Side-chain swaps in a nanobody against bacterial carbonic anhydrase

The target is a bacterial carbonic anhydrase: MEKLYKGIHEFKESHFKKEEDFFKRLSEEQAPEVLFITCSDSRVDPNLVTQSKPGELFIVRNVGNIIPPYDSIKDKNNVAAAIEFAVLSLKIKDIIVCGHSNCGAMQAIFKDEKELNNMPHLRDWLKLALPVKKMIERYYPNAQGESRQRIVEEENILAQLQNIQTYPFVAQALEQGSLHLHGWYYDIGSGSMFAYNPEKDIFEEIRYGKNA

The starting nanobody, numbered sequentially rather than by an antibody scheme: DVQLVESGGGLVQPGGSLRLSCAASGFTDSFFILGWFRQAPGKEREFIGAIRGVGGNKYYAVSEKGRFTISRDNSKNTLYLQMNSLRPEDTAVYYCAAIPRRYLGNYIPENVDYWGQGTLVTVSS

Structure prediction before any mutation:
């Protein structure tokens, strides 16, 4: 806890003071244009990796960057509420589903169910990704090692992009051209961000400027 | 338990329009490209067009790109084929198909994992 107390002090005495007018404006409203859905993994920081400031990203985090299909929701759901607010109230223009390398959730979907019995809520949550597991086993039976893990992580991003389209107000906004979906993959070890290219069916490294 | 069920076929006059529907169930769409094929009497099944679940990209057989439009309503899990300016040679049984993404760009009947039962379209005066 002491380290966090020091960090809070340093933020106020340095970053806040340098940007005081910005925080005054921020205190009155938010107008993000992006909904950023990613994993709760401590190594993924949406503002850091995009060099975004407070107020620019509306952020949703969960174990495995999972979006339940609309028809699977039977009760209160934090992900569904956040999507609804972002799309209908905040009128965001872009949704990013960002997965990442070395994802513990994507390793856990291949564990025996008994290995998760001490975490029944996590176990039940990860069942939302079992369709991904089935398709990996069917279409990538010979994949092994780190390359297999990346395939699983990337296919999960695509599955979640499909799931978000089951939301009627998302589907409508996509059809009208007022909303766009993006699949991103963050490689923690290299610092590289990859975007899904549906024309080529590959994740391509995001580059900026003349090197793009 | 993948199922594809077509509907909307019928009799239509030349120059008319028709919209086919395909209800999809029992699979994760992100692994498949959904598409339409047709089989005219005495001919092989031929590709019409396909749409990806992710990105919404549409692919058409060269001859059909201008008259036919594929769309998808993911909230209803339904694939559509809008056919305009219909001609007697468009008379065929129209099939909904699920093609594994690994066959991107290779839309032949042999690469289809799941077929619907088909819906008949007859174009005649």
């Amino acid at each position: 806890m002491e380290k966090l107390y020091k960090g809070i002090h340093e933020f106020k005495e340095s970053h806040f003071k340098k940007e005081e007018d910005f925080f005054k404006r921020l205190s009155e409203e938010q107008a993000p244009e992006v909904l950023f859905i990613t994993c709760s993994d401590s190594r993924v920081d949406p503002n850091l990796v995009t060099q975004s400031k407070p107020g620019e990203l509306f952020i949703v985090r969960n174990v495995g960057n999972i979006i339940p299909p609309y028809d699977s929701i039977k009760d209160k759901n934090n992900v569904a509420a956040a999507i609804e607010f972002a799309v209908l109230s905040l009128k965001i223009k872009d949704i990013i589903v960002c997965g990442h390398s070395n994802c513990g959730a994507m390793q856990a979907i291949f564990k025996d169910e008994k290995e998760l019995n001490n975490m029944p809520h996590l176990r039940d949550w990860l069942k939302l990704a079992l369709p991904v597991k089935k398709m990996i086993e069917r279409y990538y039976p010979n994949a092994q090692g780190e390359s297999r893990q990346r395939i699983v992580e990337e296919e999960n991003i695509l599955a979640q992009l499909q799931n978000i389209q089951t939301y009627p107000f998302v589907a409508q906004a996509l059809e009208q051209g007022s909303l766009h979906l993006h699949g991103w993959y963050y490689d923690i070890g290299s610092g590289s961000m990859f975007a899904y290219n549906p024309e080529k069916d590959i994740f391509e490294e995001i580059r900026y400027g003349k090197n793009a | 338990d993948v199922q594809l069920v077509e509907s909307g076929g019928g009799l239509v006059q030349p120059g008319g329009s028709l919209r086919l529907s395909c209800a999809a169930s029992g699979f994760t769409d992100s692994f498949f490209i959904l598409g339409w094929f047709r089989q005219a009497p005495g001919k092989e099944r031929e590709f019409i067009g396909a749409i990806r679940g992710v990105g919404g990209n549409k692919y058409y057989a060269v001859s059909e790109k201008g008259r036919f439009t594929i769309s998808r309503d993911n909230s209803k899990n339904t694939l559509y084929l809008q056919m305009n300016s219909l001609r007697p040679e468009d008379t065929a049984v129209y099939y909904c198909a699920a093609i594994p993404r690994r066959y991107l760009g290779n839309y032949i009947p042999e690469n289809v994992d799941y077929w619907g039962q088909g819906t008949l379209v007859t174009v005649s005066s």

All structures and binding effects here are computed, and none is measured by experiment.

1. The swap D29->L replaces an aspartate in the binder's CDR1 that rests against target Q162. It is predicted to boost binding, and the variant becomes the incumbent. The leucine has no lasting partner, but binder F27 and T28 now meet target P131, and the hydrogen bond to target Q162 passes from framework N74 to N77. The benefit may come from a resettled loop, or from removing a charge that is costly to strip of water.

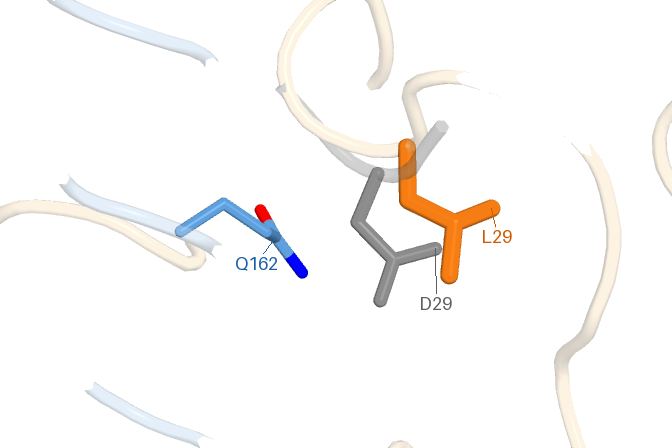
Binder D29->L beside target Q162, with the old side chain in gray, the new one in orange and the target in blue. Throughout, dashed lines are the polar contacts of just the one model drawn; some don't hold up in repeat predictions, and the text doesn't count them.

2. In CDR2, G55->F puts an aromatic ring on a position with no stable target contact. Predicted binding improves, and the swap is carried forward. The phenylalanine lies against target L161, L181, Y196 and P198, while binder R52 and V54 give up some of their packing there. The ring probably helps by covering a hydrophobic patch that glycine, lacking a side chain, cannot reach.

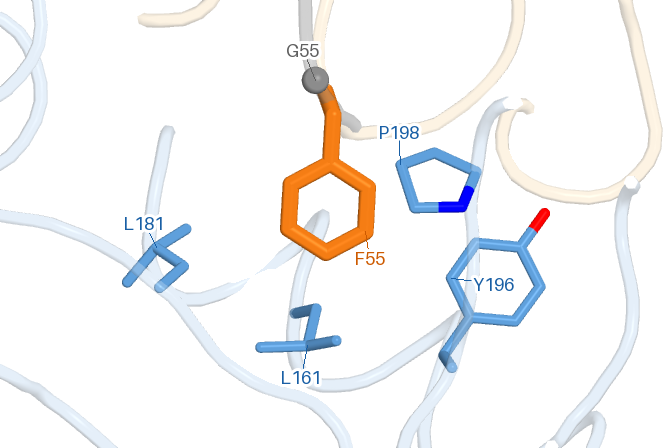
Binder G55->F with target L161, L181, Y196 and P198.

3. R101->K alters a CDR3 arginine that forms salt bridges with target E155 and D201. The swap is predicted to diminish binding, so arginine stays. Lysine keeps the same salt bridges, and the contacts therefore do not explain the loss. One possibility is that the broad, flat guanidinium group spans these carboxylates with better geometry than a compact amine.

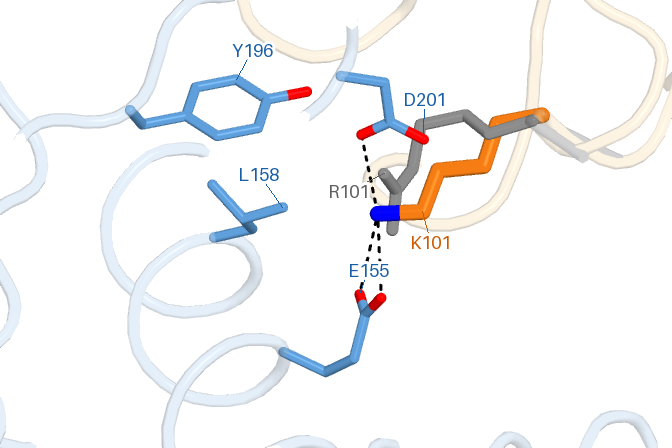
Binder R101->K with target E155, L158, Y196 and D201.

4. T28->L enlarges a CDR1 residue that touches target P131. Computed binding is about the same, and the incumbent stands. Leucine extends to target V132, M135 and A159 as well, but binder F32 loses target M135 and binder P100 loses target Y139. What one side chain gains, others may be paying for.

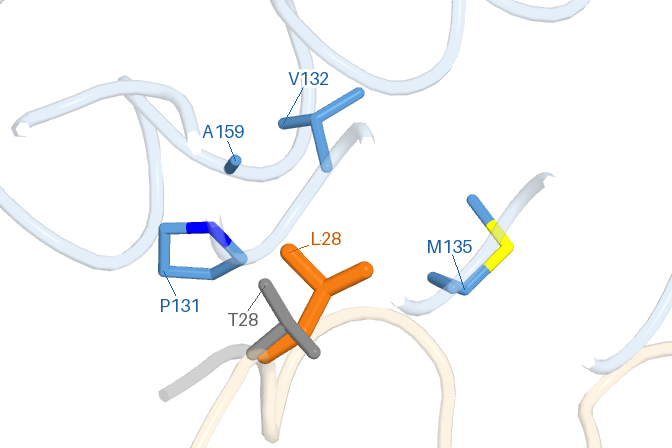
Binder T28->L with target P131, V132, M135 and A159.

5. R52->H exchanges a CDR2 arginine that hydrogen-bonds to the backbone of target P198. A boost in binding is predicted, making this variant the incumbent. Histidine sits against target Y196 and P198 and forms a hydrogen bond with the tyrosine, while binder Y59 takes over the backbone bond. A compact polar ring seems to suit this spot because it offers close packing and hydrogen bonding together.

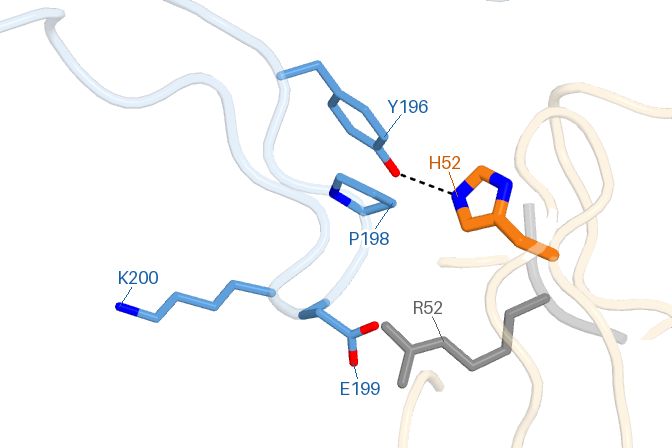
Binder R52->H with target Y196, P198, E199 and K200.

6. At the same position, H52->L puts an aliphatic side chain in place of the ring that engages target Y196 and P198. This is predicted to diminish binding, and histidine is retained. Leucine still touches P198 but has no contact with Y196, and the hydrogen bonds of binder Y59 to P198 and binder R101 to Y196 also disappear. Hydrophobic bulk alone apparently cannot sustain this polar network.

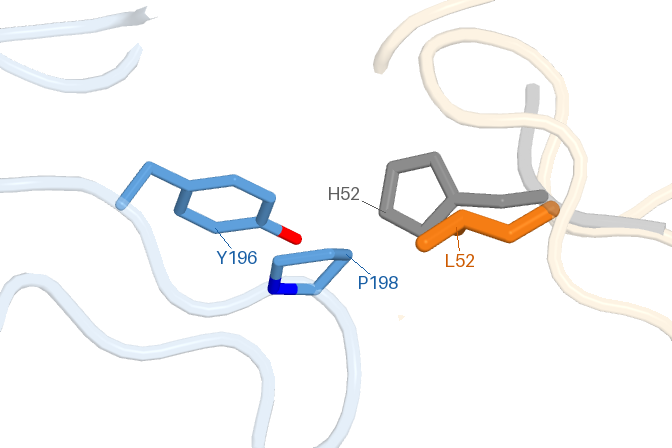
Binder H52->L with target Y196 and P198.

7. F27->L trims a CDR1 phenylalanine that only grazes target M135. Predicted binding hardly moves, and the swap is not kept. The leucine is just as peripheral, brushing target Q162, which suggests that the interface depends little on either side chain.

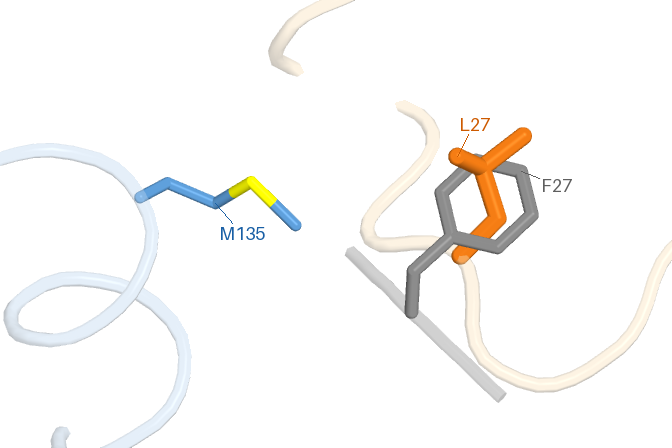
Binder F27->L near target M135.

8. F31->Y adds a hydroxyl to the CDR1 ring lying among target M135, I136 and E155. The variant is predicted to bind about as well as the incumbent, which remains. Tyrosine keeps M135 but trades the other partners for target Y139 and Y140, and neighboring binder residues both gain and lose contacts. The two arrangements appear to be of similar worth.

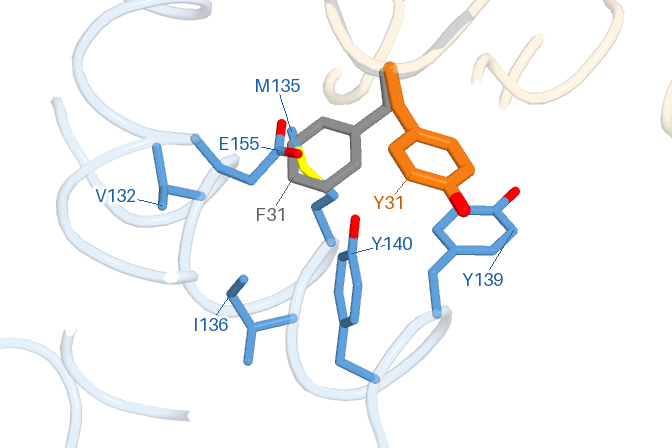
Binder F31->Y with target V132, M135, I136, Y139, Y140 and E155.

9. In CDR3, L104->V shortens a side chain that leans on target K200 and D201. No clear change in binding is predicted, so leucine stays. Valine meets target E199 and K200 instead. This charged loop probably offers a surface to rest on rather than a pocket that selects one aliphatic shape.

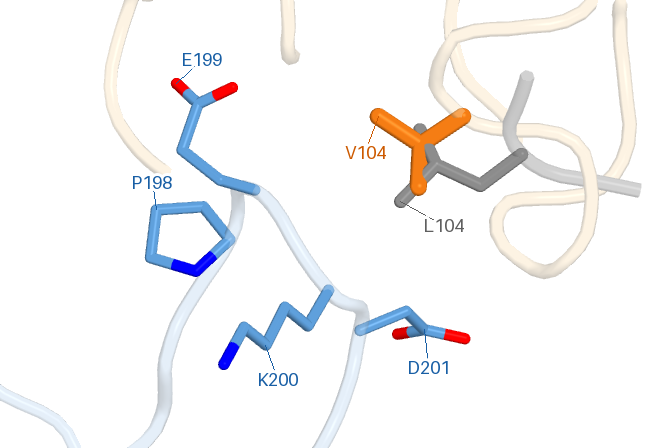
Binder L104->V with target P198, E199, K200 and D201.

10. P100->R replaces a CDR3 proline in contact with target Y139. Modelled binding stays level, and the incumbent is unchanged. Arginine preserves that contact and adds a hydrogen bond to target Y140, while binder Y59 loses its bond to the target backbone. That loss, or the cost of ordering a flexible side chain, may cancel the gain.

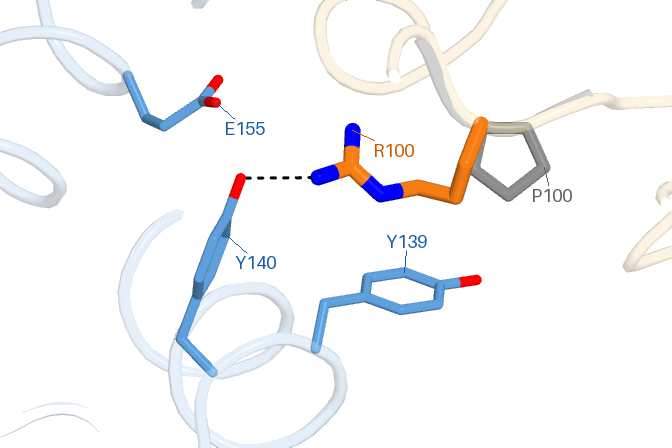
Binder P100->R with target Y139, Y140 and E155.

11. R101->Y removes the CDR3 arginine that bridges target E155 and D201 and, in the incumbent, also hydrogen-bonds to target Y196. The swap is predicted to diminish binding sharply and is discarded. Tyrosine makes only glancing contact with target Q162 and D201. Set beside the smaller loss with lysine, this suggests that positive charge matters greatly here and that arginine's shape adds something further.

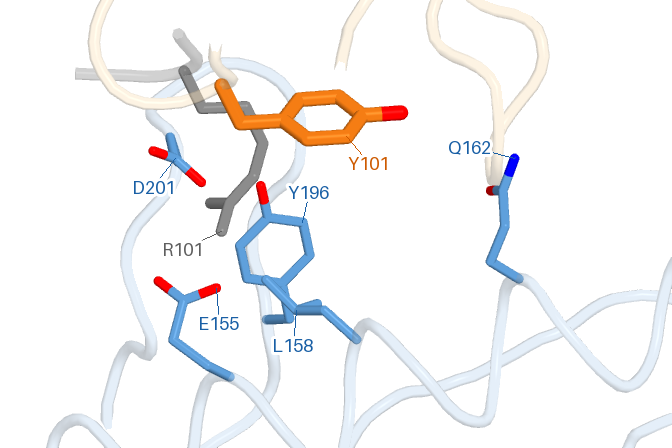
Binder R101->Y with target E155, L158, Q162, Y196 and D201.

12. S30->H changes a CDR1 serine that touches target L158 and has a backbone hydrogen bond to target Q162. Predicted binding diminishes, so serine is kept. Histidine retains the backbone bond but lies against target A159 and Q162, and the adjacent binder F31 loses target I136 and E155. The larger side chain likely nudges the loop out of its seat on the target helices.

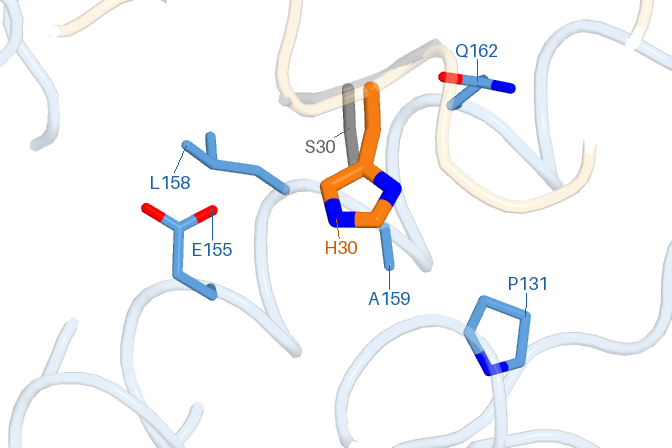
Binder S30->H with target P131, E155, L158, A159 and Q162.

13. R102->W substitutes a CDR3 arginine at the fringe of target Y139 and D201. The prediction is for essentially unchanged binding, and the incumbent holds. Tryptophan settles against target Y139 and Y140, while binder F32 parts from target M135. Extra aromatic contact at this edge seems to bring no net benefit.

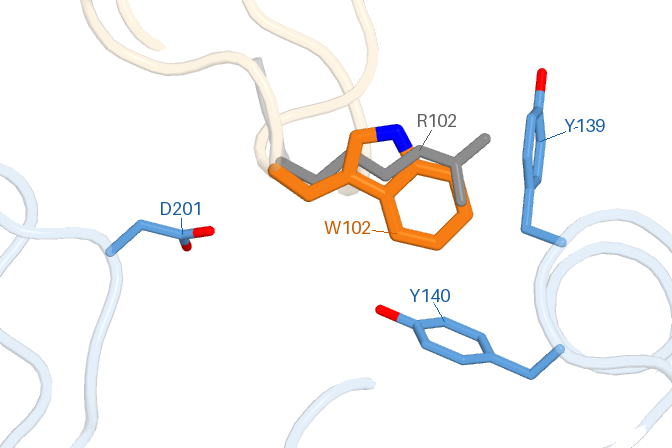
Binder R102->W with target Y139, Y140 and D201.

14. In CDR2, N57->D converts an amide that touches target P198 and hydrogen-bonds to target E199 into a carboxylate. Binding is predicted to diminish, and asparagine remains. Aspartate still meets P198, but it cannot donate the hydrogen bond and brings its negative charge close to E199. Since the two side chains are nearly the same size, repulsion and the missing bond are the likely causes.

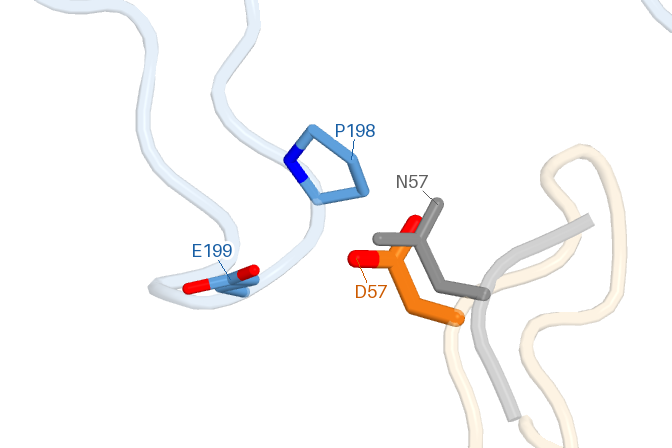
Binder N57->D with target P198 and E199.

15. Y59->L replaces the CDR2 tyrosine that hydrogen-bonds to the backbone of target P198. The swap leaves predicted binding much as it is and is not adopted. Leucine finds no regular partner on the target. The tyrosine's bond may be worth little because water can satisfy the same groups.

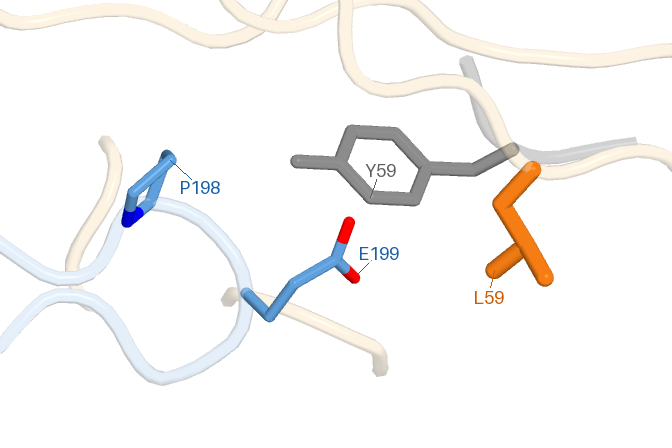
Binder Y59->L with target P198 and E199.

16. Y114->W enlarges a CDR3 aromatic residue that hydrogen-bonds to target R138. Computed binding is similar to that of the incumbent, which keeps its tyrosine. Tryptophan loses the bond and only skims target R138 and Y139, so this polar contact also appears dispensable.

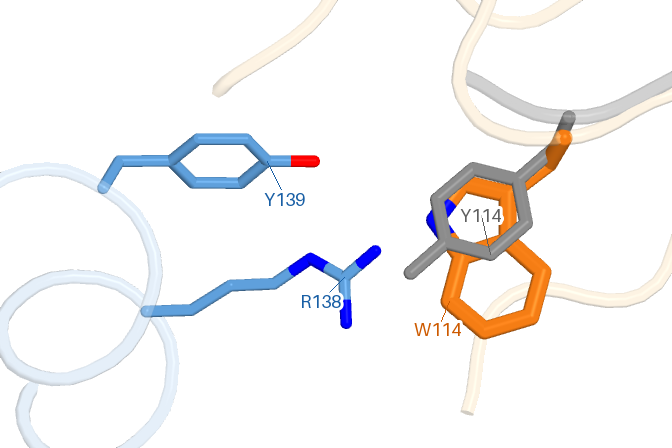
Binder Y114->W with target R138 and Y139.

The best design overall is variant 5, which carries D29->L + G55->F + R52->H. It is predicted to bind far better than the starting nanobody, and its interface is modelled with confidence.

Its sequence is: DVQLVESGGGLVQPGGSLRLSCAASGFTLSFFILGWFRQAPGKEREFIGAIHGVFGNKYYAVSEKGRFTISRDNSKNTLYLQMNSLRPEDTAVYYCAAIPRRYLGNYIPENVDYWGQGTLVTVSS

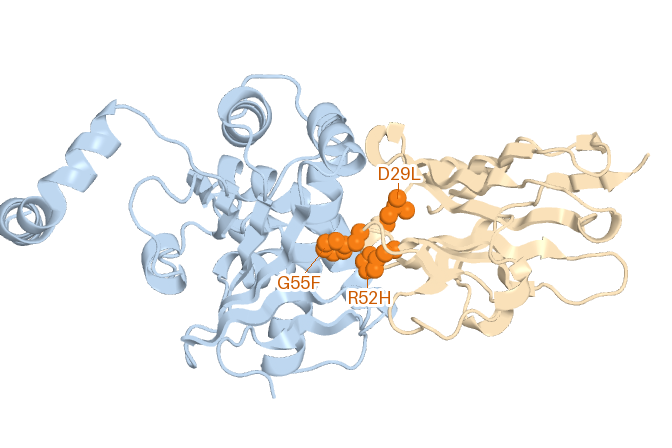
The whole final complex, with the target in pale blue, the binder in pale orange and the side chains that differ from the start as orange spheres.

Against this target, the predictions favor a binder that combines a charged anchor with a covered hydrophobic patch. The anchor is arginine at binder position 101, paired with target E155 and D201, where lysine is poorer and tyrosine far poorer. The patch around target L181, Y196 and P198 favors phenylalanine at binder position 55, supported by a hydrogen-bonding histidine ring at 52 and a neutral amide at 57. Along the target helices, CDR1 fares best with leucine rather than aspartate at 29 and a small serine at 30, while either phenylalanine or tyrosine serves at 31.

The predictions argue against losing the charge at binder position 101, placing an acid beside target E199, using a purely aliphatic side chain at binder position 52, or adding bulk at 30. Binder positions 27, 28, 59, 100, 102, 104 and 114 tolerate the swaps tried but gain nothing in predicted binding, even where new contacts form, so an added contact is best judged together with whatever it displaces.